# Recognition of a basic surface on a ribonuclease P protein

An arginine projects from a helix of the ribonuclease P protein component of Parachlamydiaceae, offering a binder both a charged tip to pair with and a hydrocarbon stem to lean against. This protein is the target, and its partner here is a helical minibinder of 84 residues. Every structure and outcome below is computed, and none comes from a binding experiment.

Target sequence: MRLRTRRQYQRMAHGSRRYVGQWIIVDIRSSKEPTSRLGITVTRKFGKAHDRNRFKRVVREAFRLSYQQFPGSFLLVVKPRTLAHQASSLDIQKELFSLIEKAFSDQLKSNQV

Starting binder: PSLEVLLEDLRDMVKQVFEFKPFVEIEQFKEDYEDFIESVEPYSKEVSEKILKKLKKIENYSELQEASLEFLEIFEEFVKKANQ

Backbone model:
């Protein structure tokens, strides 16, 4: 049972905003730490163990290729949508980056909306 | 998944353990290894139990890295023997 890990992710996501793409959902919060941090939650309803692990590895690779280009430090918790099974690894990578850029843009424009 | 797919999965997981130290908590990788072990069990209960025993002893990132290399050695040997 991974109850402790689930509680950790819920604590990490406190004060975050939810961004929803075609393939993934990302809870995003600005972080005071010098580096961004990544959590990934995948329920057994998403797929078998191999499918869950593949998704996590794809998301970690997308994060690794992108984190130095983030416009700040963020705490991210990523969840798959059902359609993630149909997405290529590049689709997920592009979407993760796009959602993070959107979060940063929202942060800069919060007083204008 | 085939043994070949599982071996590539393990190689990728071990690579990420060494690449992700400052960004990800050890519990996430331990969860991934538990799922990997679940996938291995139909092929060999003995190998799955051997890896699980070592996994349960991991308490910090340094131990996670050391154990990851051991998991890879164990499973590579198993796959090599299974292909004979």
């Amino acid at each position: 049972m991974r109850l402790r890990t689930r509680r950790q992710y819920q604590r990490m996501a406190h004060g975050s905003r939810r961004y929803v793409g075609q393939w993934i959902i990302v809870d995003i919060r600005s972080s005071k730490e010098p580096t961004s941090r990544l959590g990934i939650t995948v329920t057994r309803k998403f797929g078998k163990a191999h499918d869950r692990n593949r998704f996590k590895r794809v998301v970690r690779e997308a994060f690794r290729l992108s984190y130095q280009q983030f416009p700040g430090s963020f705490l991210l918790v990523v969840k798959p949508r059902t359609l993630a099974h149909q997405a290529s690894s590049l689709d997920i990578q592009k979407e993760l980056f796009s959602l993070i850029e959107k979060a940063f843009s929202d942060q800069l424009k919060s007083n204008q909306v | 998944p085939s043994l070949e797919v599982l071996l590539e999965d393990l190689r990728d997981m071990v690579k990420q353990v060494f690449e992700f130290k400052p960004f990800v908590e050890i519990e996430q990788f331990k969860e991934d290894y538990e799922d990997f072990i679940e996938s291995v069990e139909p092929y060999s209960k003995e190998v799955s139990e051997k890896i699980l025993k070592k996994l349960k002893k991991i308490e910090n990132y340094s131990e996670l890295q050391e154990a990851s290399l051991e998991f890879l050695e164990i499973f590579e040997e198993f796959v090599k023997k299974a292909n004979q």

That arginine is the target's Arg60, met at the outset by the binder's Gln16, Phe20, Phe29 and Asp32. The binder presents its first two helices and the loop between them to a site that also includes target Arg37, Arg52, Lys56 and Arg57. Each variant is made from, and compared with, the best design so far, called the baseline. All changes are in the binder.

## The second helix

Glu34Lys + Asp35Glu alters neighbouring acids. Glu34 has no lasting contact with the target, while Asp35 rests on target Ala49 and forms a salt bridge with Arg52. All told, the variant is predicted to bind far more weakly. It has no reliable docked position, so its contacts are unknown. A new positive charge may be unwelcome near so basic a surface, although the two changes are not separated.

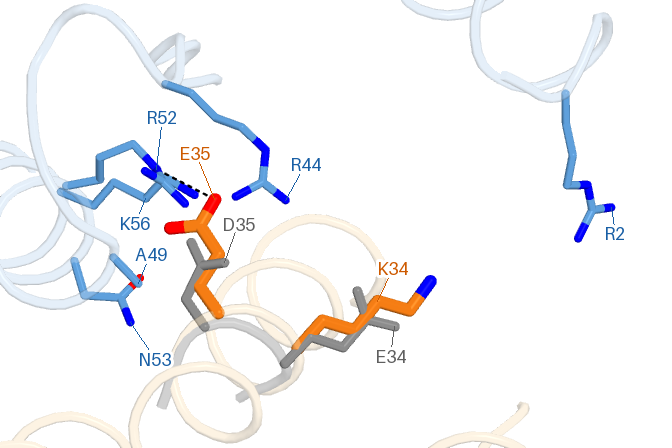
Glu34Lys + Asp35Glu, with old side chains in gray, new ones in orange, and target residues including Ala49, Arg52 and Lys56 in blue. Each close-up shows one of several predicted models, with close polar atoms joined by dashes; a bond that most other predictions lack is treated as absent in the text.

Asp32Pro + Asp35Asn again replaces the partner of target Arg52, along with Asp32, which bridges target Lys56 and Arg60 and hydrogen bonds through its backbone to Asn53. The variant shows greatly reduced binding in the prediction, and no convincing complex emerges. Two acids disappear at once, and proline, lacking an amide hydrogen, may also distort the helix.

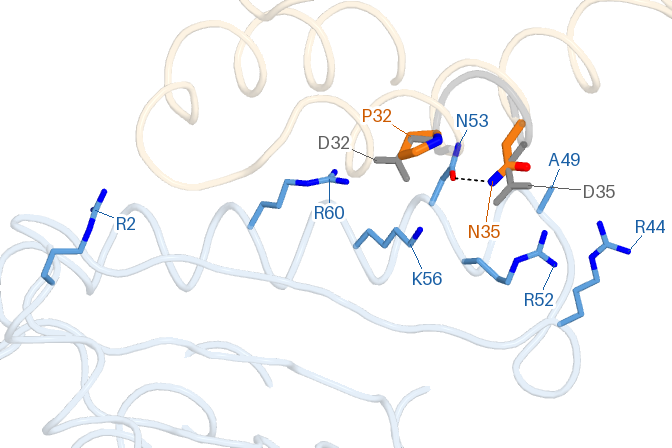
Asp32Pro + Asp35Asn with target Arg52, Asn53, Lys56 and Arg60.

Phe36Asn replaces a ring that only grazes target Asn53. This variant probably binds less strongly, as modelled. The asparagine grazes the same residue, but elsewhere binder Gln16 loses its hydrogen bond to the backbone of target Arg57, and binder Gln28 comes against target Arg60. The phenylalanine may help position the binder's helices, a role that needs little direct contact.

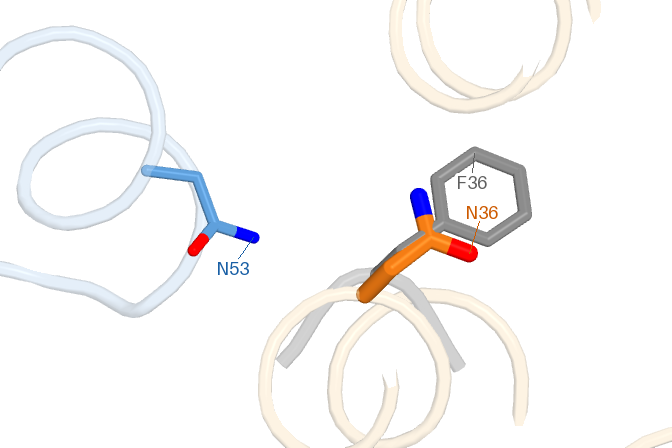
Phe36Asn beside target Asn53.

## The connecting loop and the surroundings of target Arg60

Pro22Glu changes a loop residue that lies just within reach of target Arg37. Predicted affinity rises sharply, and the variant becomes the baseline. The backbone of Glu22 now hydrogen bonds to that arginine. Removing proline frees an amide and relaxes the loop's geometry, which may permit the bond. The negative charge may also suit the basic surroundings, though no salt bridge appears.

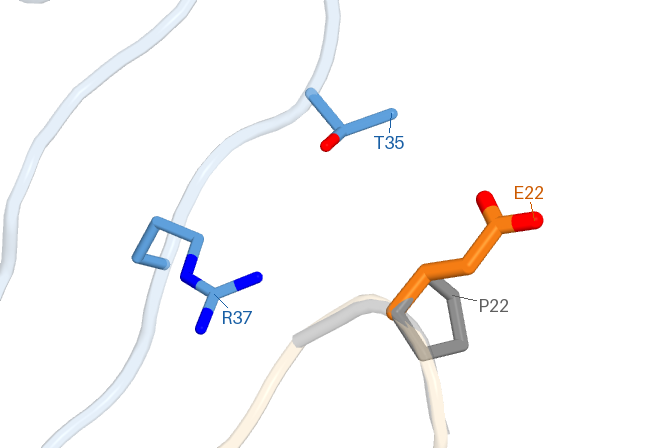
Pro22Glu with target Thr35 and Arg37.

Phe20Glu puts an acid in place of a ring lying against target Arg60, Phe63 and Arg64. With this change, the binder is expected to rank far below the baseline. Glu20 does form a salt bridge with target Arg60, but the binder docks differently, with the glutamate against target Leu38 and Gly39 and hydrogen bonded to the backbone of Ile40. An ion pair seems a poor exchange for nonpolar contact here.

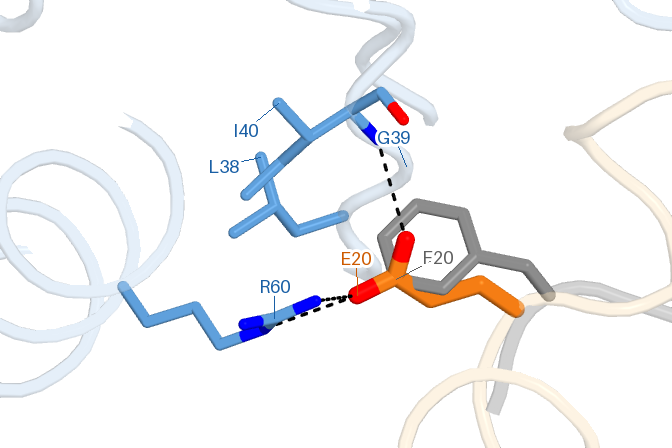
Phe20Glu with target Leu38, Gly39, Ile40 and Arg60, the old binder superimposed on the new pose.

Glu22Arg + Asp32Ile changes both the loop residue bonded to target Arg37 and the acid bridging target Lys56 and Arg60. All told, the variant is computed to bind more weakly. Arg22 finds no stable partner. Ile32 keeps the backbone bond to target Asn53 and touches Lys56, but cannot form either salt bridge. Other contacts rearrange: binder Gln16 loses its hydrogen bond to target Arg60, for example, while binder Gln28 gains one to the backbone of target Leu38. Lost charge complementarity at either position could explain the decline.

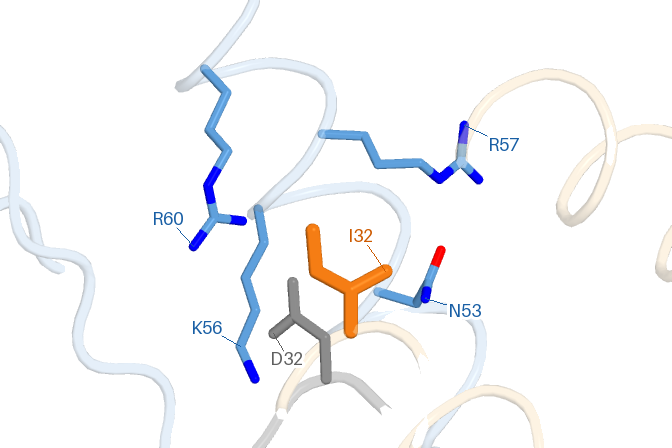
Asp32Ile among target Asn53, Lys56, Arg57 and Arg60.

Phe20Glu + Phe29Glu replaces two rings that press on target Arg60, the first also reaching Phe63 and Arg64. The variant shows much poorer predicted binding and cannot be placed on the target with confidence. The arginine apparently benefits from nonpolar cover that extra acids cannot supply.

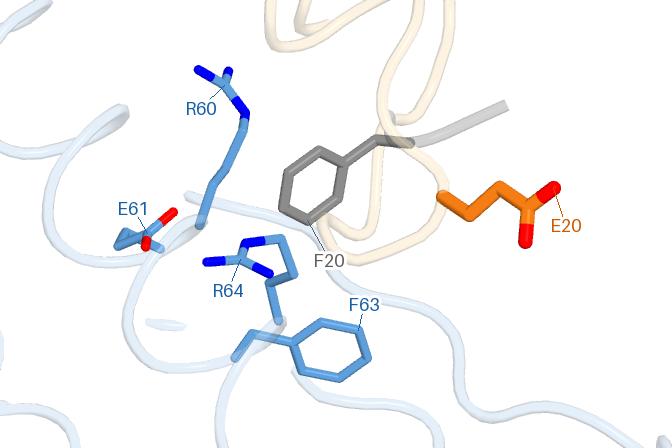
Phe20Glu near target Arg60, Phe63 and Arg64, the variant superimposed on the earlier design's pose.

## The amino terminus and the flanks of the site

Pro1His changes the binder's first residue, which sits against target His50. By prediction, this variant probably binds far less strongly. His1 still touches the same histidine, yet binder Asp9 no longer lies against target Arg57, and the backbone-mediated bonds from binder Gln16 to target Arg57 and from binder Asp32 to target Asn53 are lost. The compact proline may help seat the binder, but the local contact does not explain so large an effect.

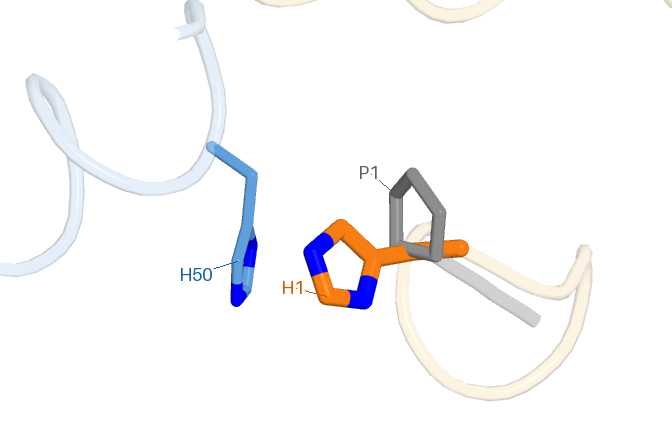
Pro1His beside target His50.

Asp9Trp + Asp32Tyr exchanges two acids for aromatics. Asp9, in the first helix, lies against target Arg57 and pairs with its charge, while Asp32 pairs with target Lys56 and Arg60. Predicted affinity falls steeply, and no dependable binding arrangement is found. Lost salt bridges on both helices are a plausible cause, perhaps compounded by bulk.

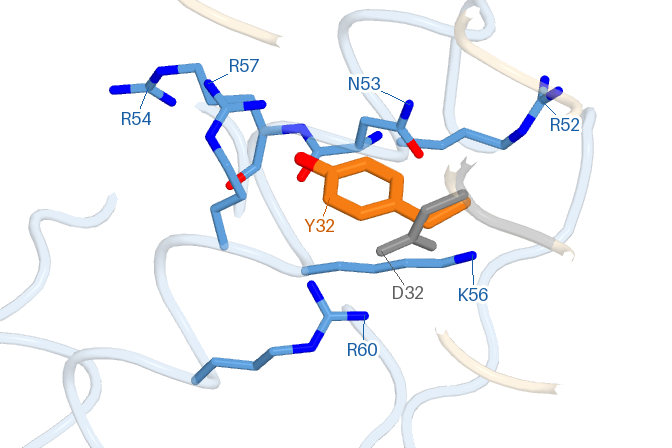
Asp32Tyr near target Asn53, Lys56 and Arg60, the variant overlaid on the earlier design's pose.

Phe23Glu + Asp35Glu involves separate parts of the site. Phe23 nestles against target Thr35, Phe63 and Tyr67 and shares a main-chain hydrogen bond with Leu38, while Asp35 meets target Ala49 and Arg52. With these changes, the binder likely ranks below the baseline in predicted binding. Glu23 loses target Tyr67 but keeps its other partners. Glu35 retains its contacts and adds a salt bridge to target Lys56. This and a few gains elsewhere seem insufficient to offset a charge placed in an aromatic patch.

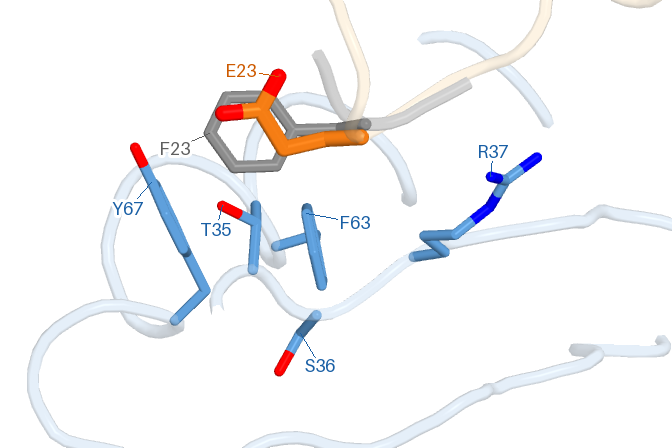
Phe23Glu with target Thr35, Phe63 and Tyr67.

Ser39Val + Lys50Glu changes a second-helix serine that merely brushes target Ala49 and His50, and a third-helix lysine with no regular target contact. All told, the variant is predicted to bind more strongly, and both changes enter the baseline. Val39 now sits firmly against those two target residues, while Glu50 stays free of the interface. Valine's nonpolar surface may improve the fit, and the charge reversal may add attraction from a distance; their shares are unknown.

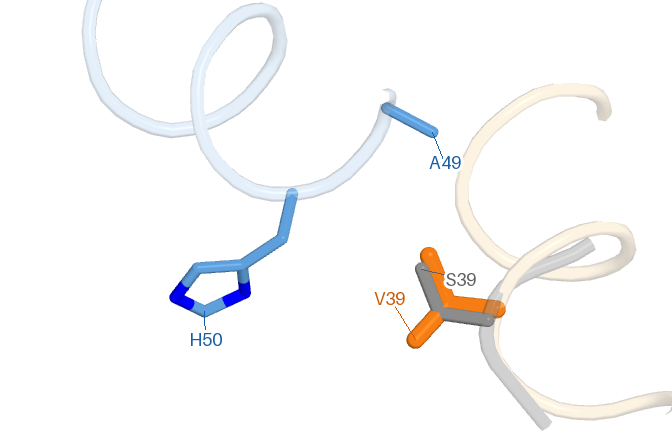
Ser39Val with target Ala49 and His50.

Pro1Thr + Phe29Asp replaces the proline on target His50 and a ring on target Arg60. The variant shows severely reduced binding in the calculation, with no well-defined placement. Either loss could be responsible, since histidine at position 1 is costly by itself and an acid at position 29 removes nonpolar cover from the arginine.

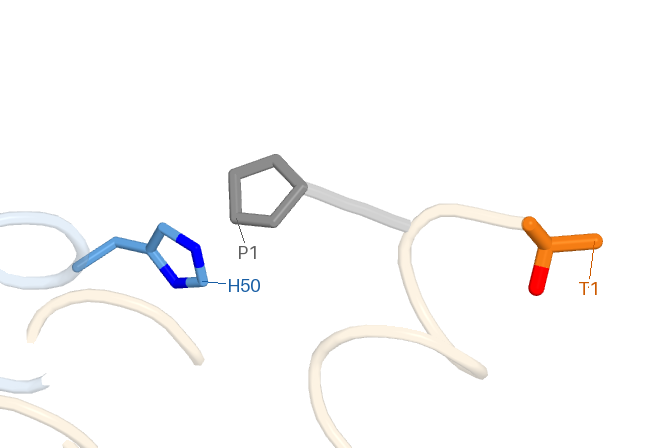
Pro1Thr beside target His50, the variant overlaid on the earlier design's pose.

## Along the target's basic helix

Phe20Leu + Asp35Asn trims the ring touching target Arg60, Phe63 and Arg64, and neutralizes the acid that meets target Ala49 and Arg52. The variant probably binds more strongly, as modelled, and becomes the baseline. Leu20 gives up target Phe63 but stays against both arginines. Asn35 keeps target Ala49 and trades the salt bridge for hydrogen bonds to Arg52 and Asn53. Binder Glu19 also gains a salt bridge to target Arg64, and binder Val24 reaches target Leu38. Leucine may let the loop settle closer, while an amide can both donate and accept hydrogen bonds, but neither change is tested alone.

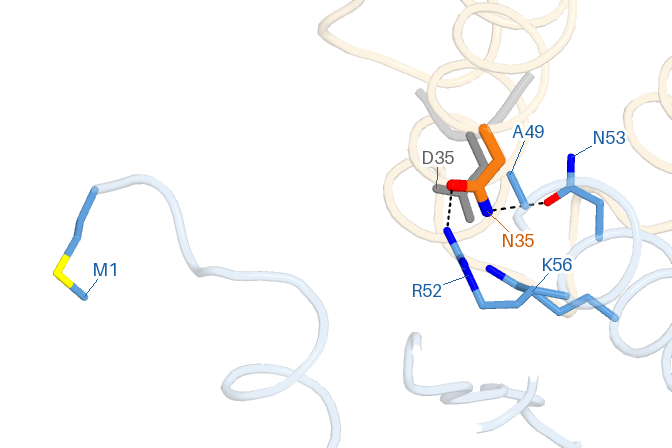
Asp35Asn with target Ala49, Arg52 and Asn53.

Glu19Asp shortens an acid that lies along target Arg64 and pairs with it, close to the like charge of target Glu61. Predicted affinity is essentially flat, and the baseline stands. Asp19 still touches the arginine but loses both the salt bridge and the close approach to the target's acid, so the two effects may cancel. Binder Asp32 also loses its packing against target Lys56.

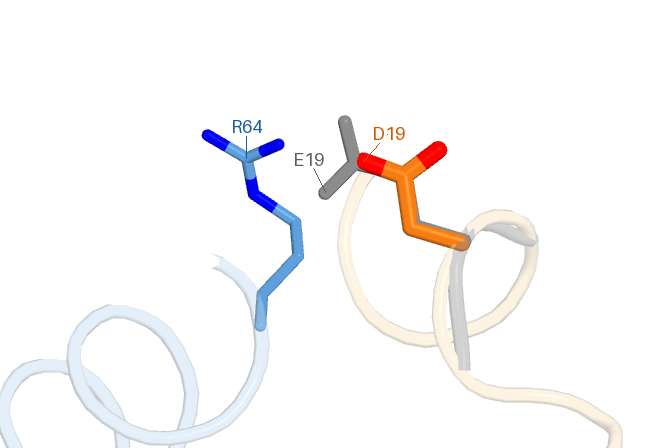
Glu19Asp beside target Arg64.

Asp12Gln + Val39Leu changes a first-helix acid that scarcely reaches target Arg57 and the valine on target Ala49 and His50. With this pair, the binder is expected to rank alongside the baseline, and neither change is kept. Gln12 hydrogen bonds to target Arg57, and Leu39 makes the same contacts as valine. The new bond may only repay the lost charge.

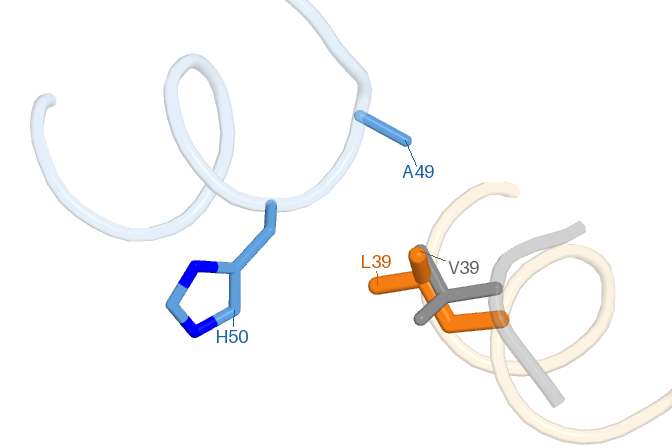
Val39Leu with target Ala49 and His50.

## The loop against the target's strand and aromatic patch

Leu20Tyr + Val24Leu enlarges two loop residues, the first resting on target Arg60 and Arg64, the second on target Leu38. All told, the variant is predicted to bind much more weakly. Those contacts persist, while Tyr20 adds a hydrogen bond to target Glu61 and Leu24 reaches target Arg60. The contacts do not account for the loss, although crowding is possible.

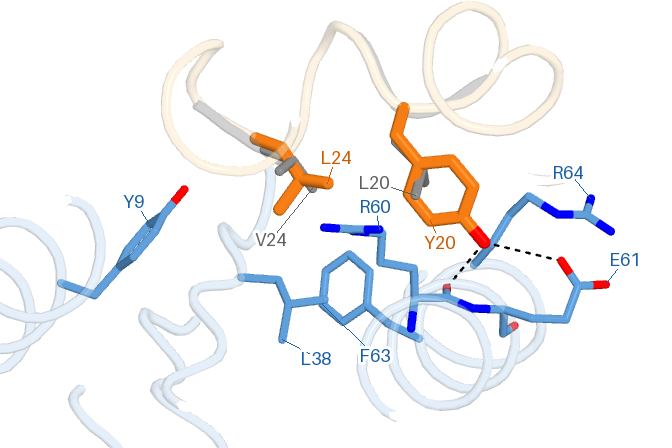
Leu20Tyr + Val24Leu with target Leu38, Arg60, Glu61 and Arg64.

Phe23Asp + Glu59His replaces the ring against target Thr35, Phe63 and Tyr67, along with a residue in another loop that has no persistent target contact. The variant shows reduced predicted binding and is set aside. Asp23 retains only the main-chain bond to target Leu38, and His59 finds no partner. Lost aromatic packing is the likelier cause, in keeping with the earlier glutamate at position 23.

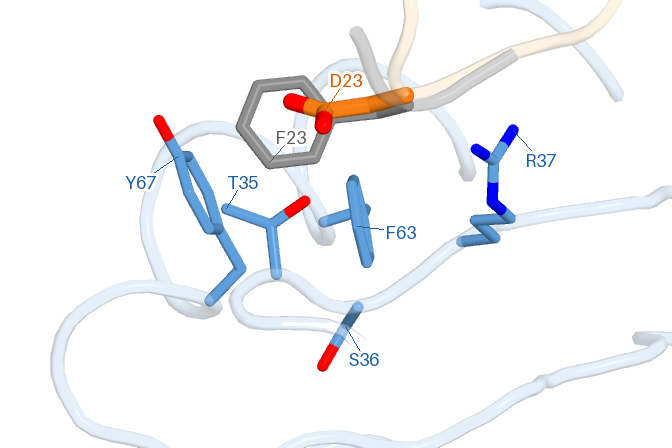
Phe23Asp with target Thr35, Phe63 and Tyr67.

## The interface as a whole

The best design carries Phe20Leu + Pro22Glu + Asp35Asn + Ser39Val + Lys50Glu. It is predicted to bind far better than the starting binder, and its interface is modelled with confidence.

Final binder: PSLEVLLEDLRDMVKQVFELKEFVEIEQFKEDYENFIEVVEPYSKEVSEEILKKLKKIENYSELQEASLEFLEIFEEFVKKANQ

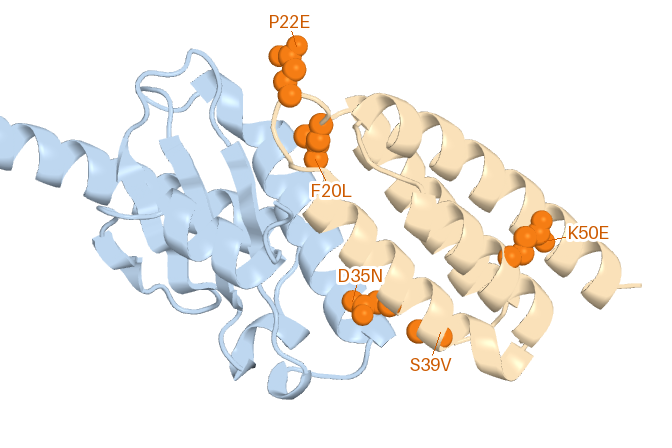
The whole final complex, with the target in pale blue, the binder in pale orange and side chains that differ from the start as orange spheres.

The predictions favor a binder that meets this target's basic residues with both charge and nonpolar surface. Binder Asp9 pairs with target Arg57, and binder Asp32 with target Lys56 and Arg60, supported by glutamates at binder positions 25, 31 and 38. Around target Arg60, the favored arrangement is a hydrogen-bonding Gln16 with nonpolar Leu20 and Phe29. Binder Phe23 covers the target's aromatic patch, while Pro1 and an aliphatic residue at position 39 lie against target His50. A neutral amide serves at position 35, at least alongside Leu20.

Glutamate in place of proline at binder position 22 is the only gain traced to a single change. Its bond to target Arg37 is not among the final contacts, so the benefit may lie in loop shape or overall charge.

The predictions disfavor variants that put acids at binder positions 20, 23 or 29, replace Pro1 or Asp32, enlarge positions 20 and 24 together, or turn acids into bases, although much of this evidence comes from paired changes. They also favor keeping Phe36, despite its marginal contact. Even on this strongly basic target, added negative charge appears useful only where it leaves the nonpolar contacts intact.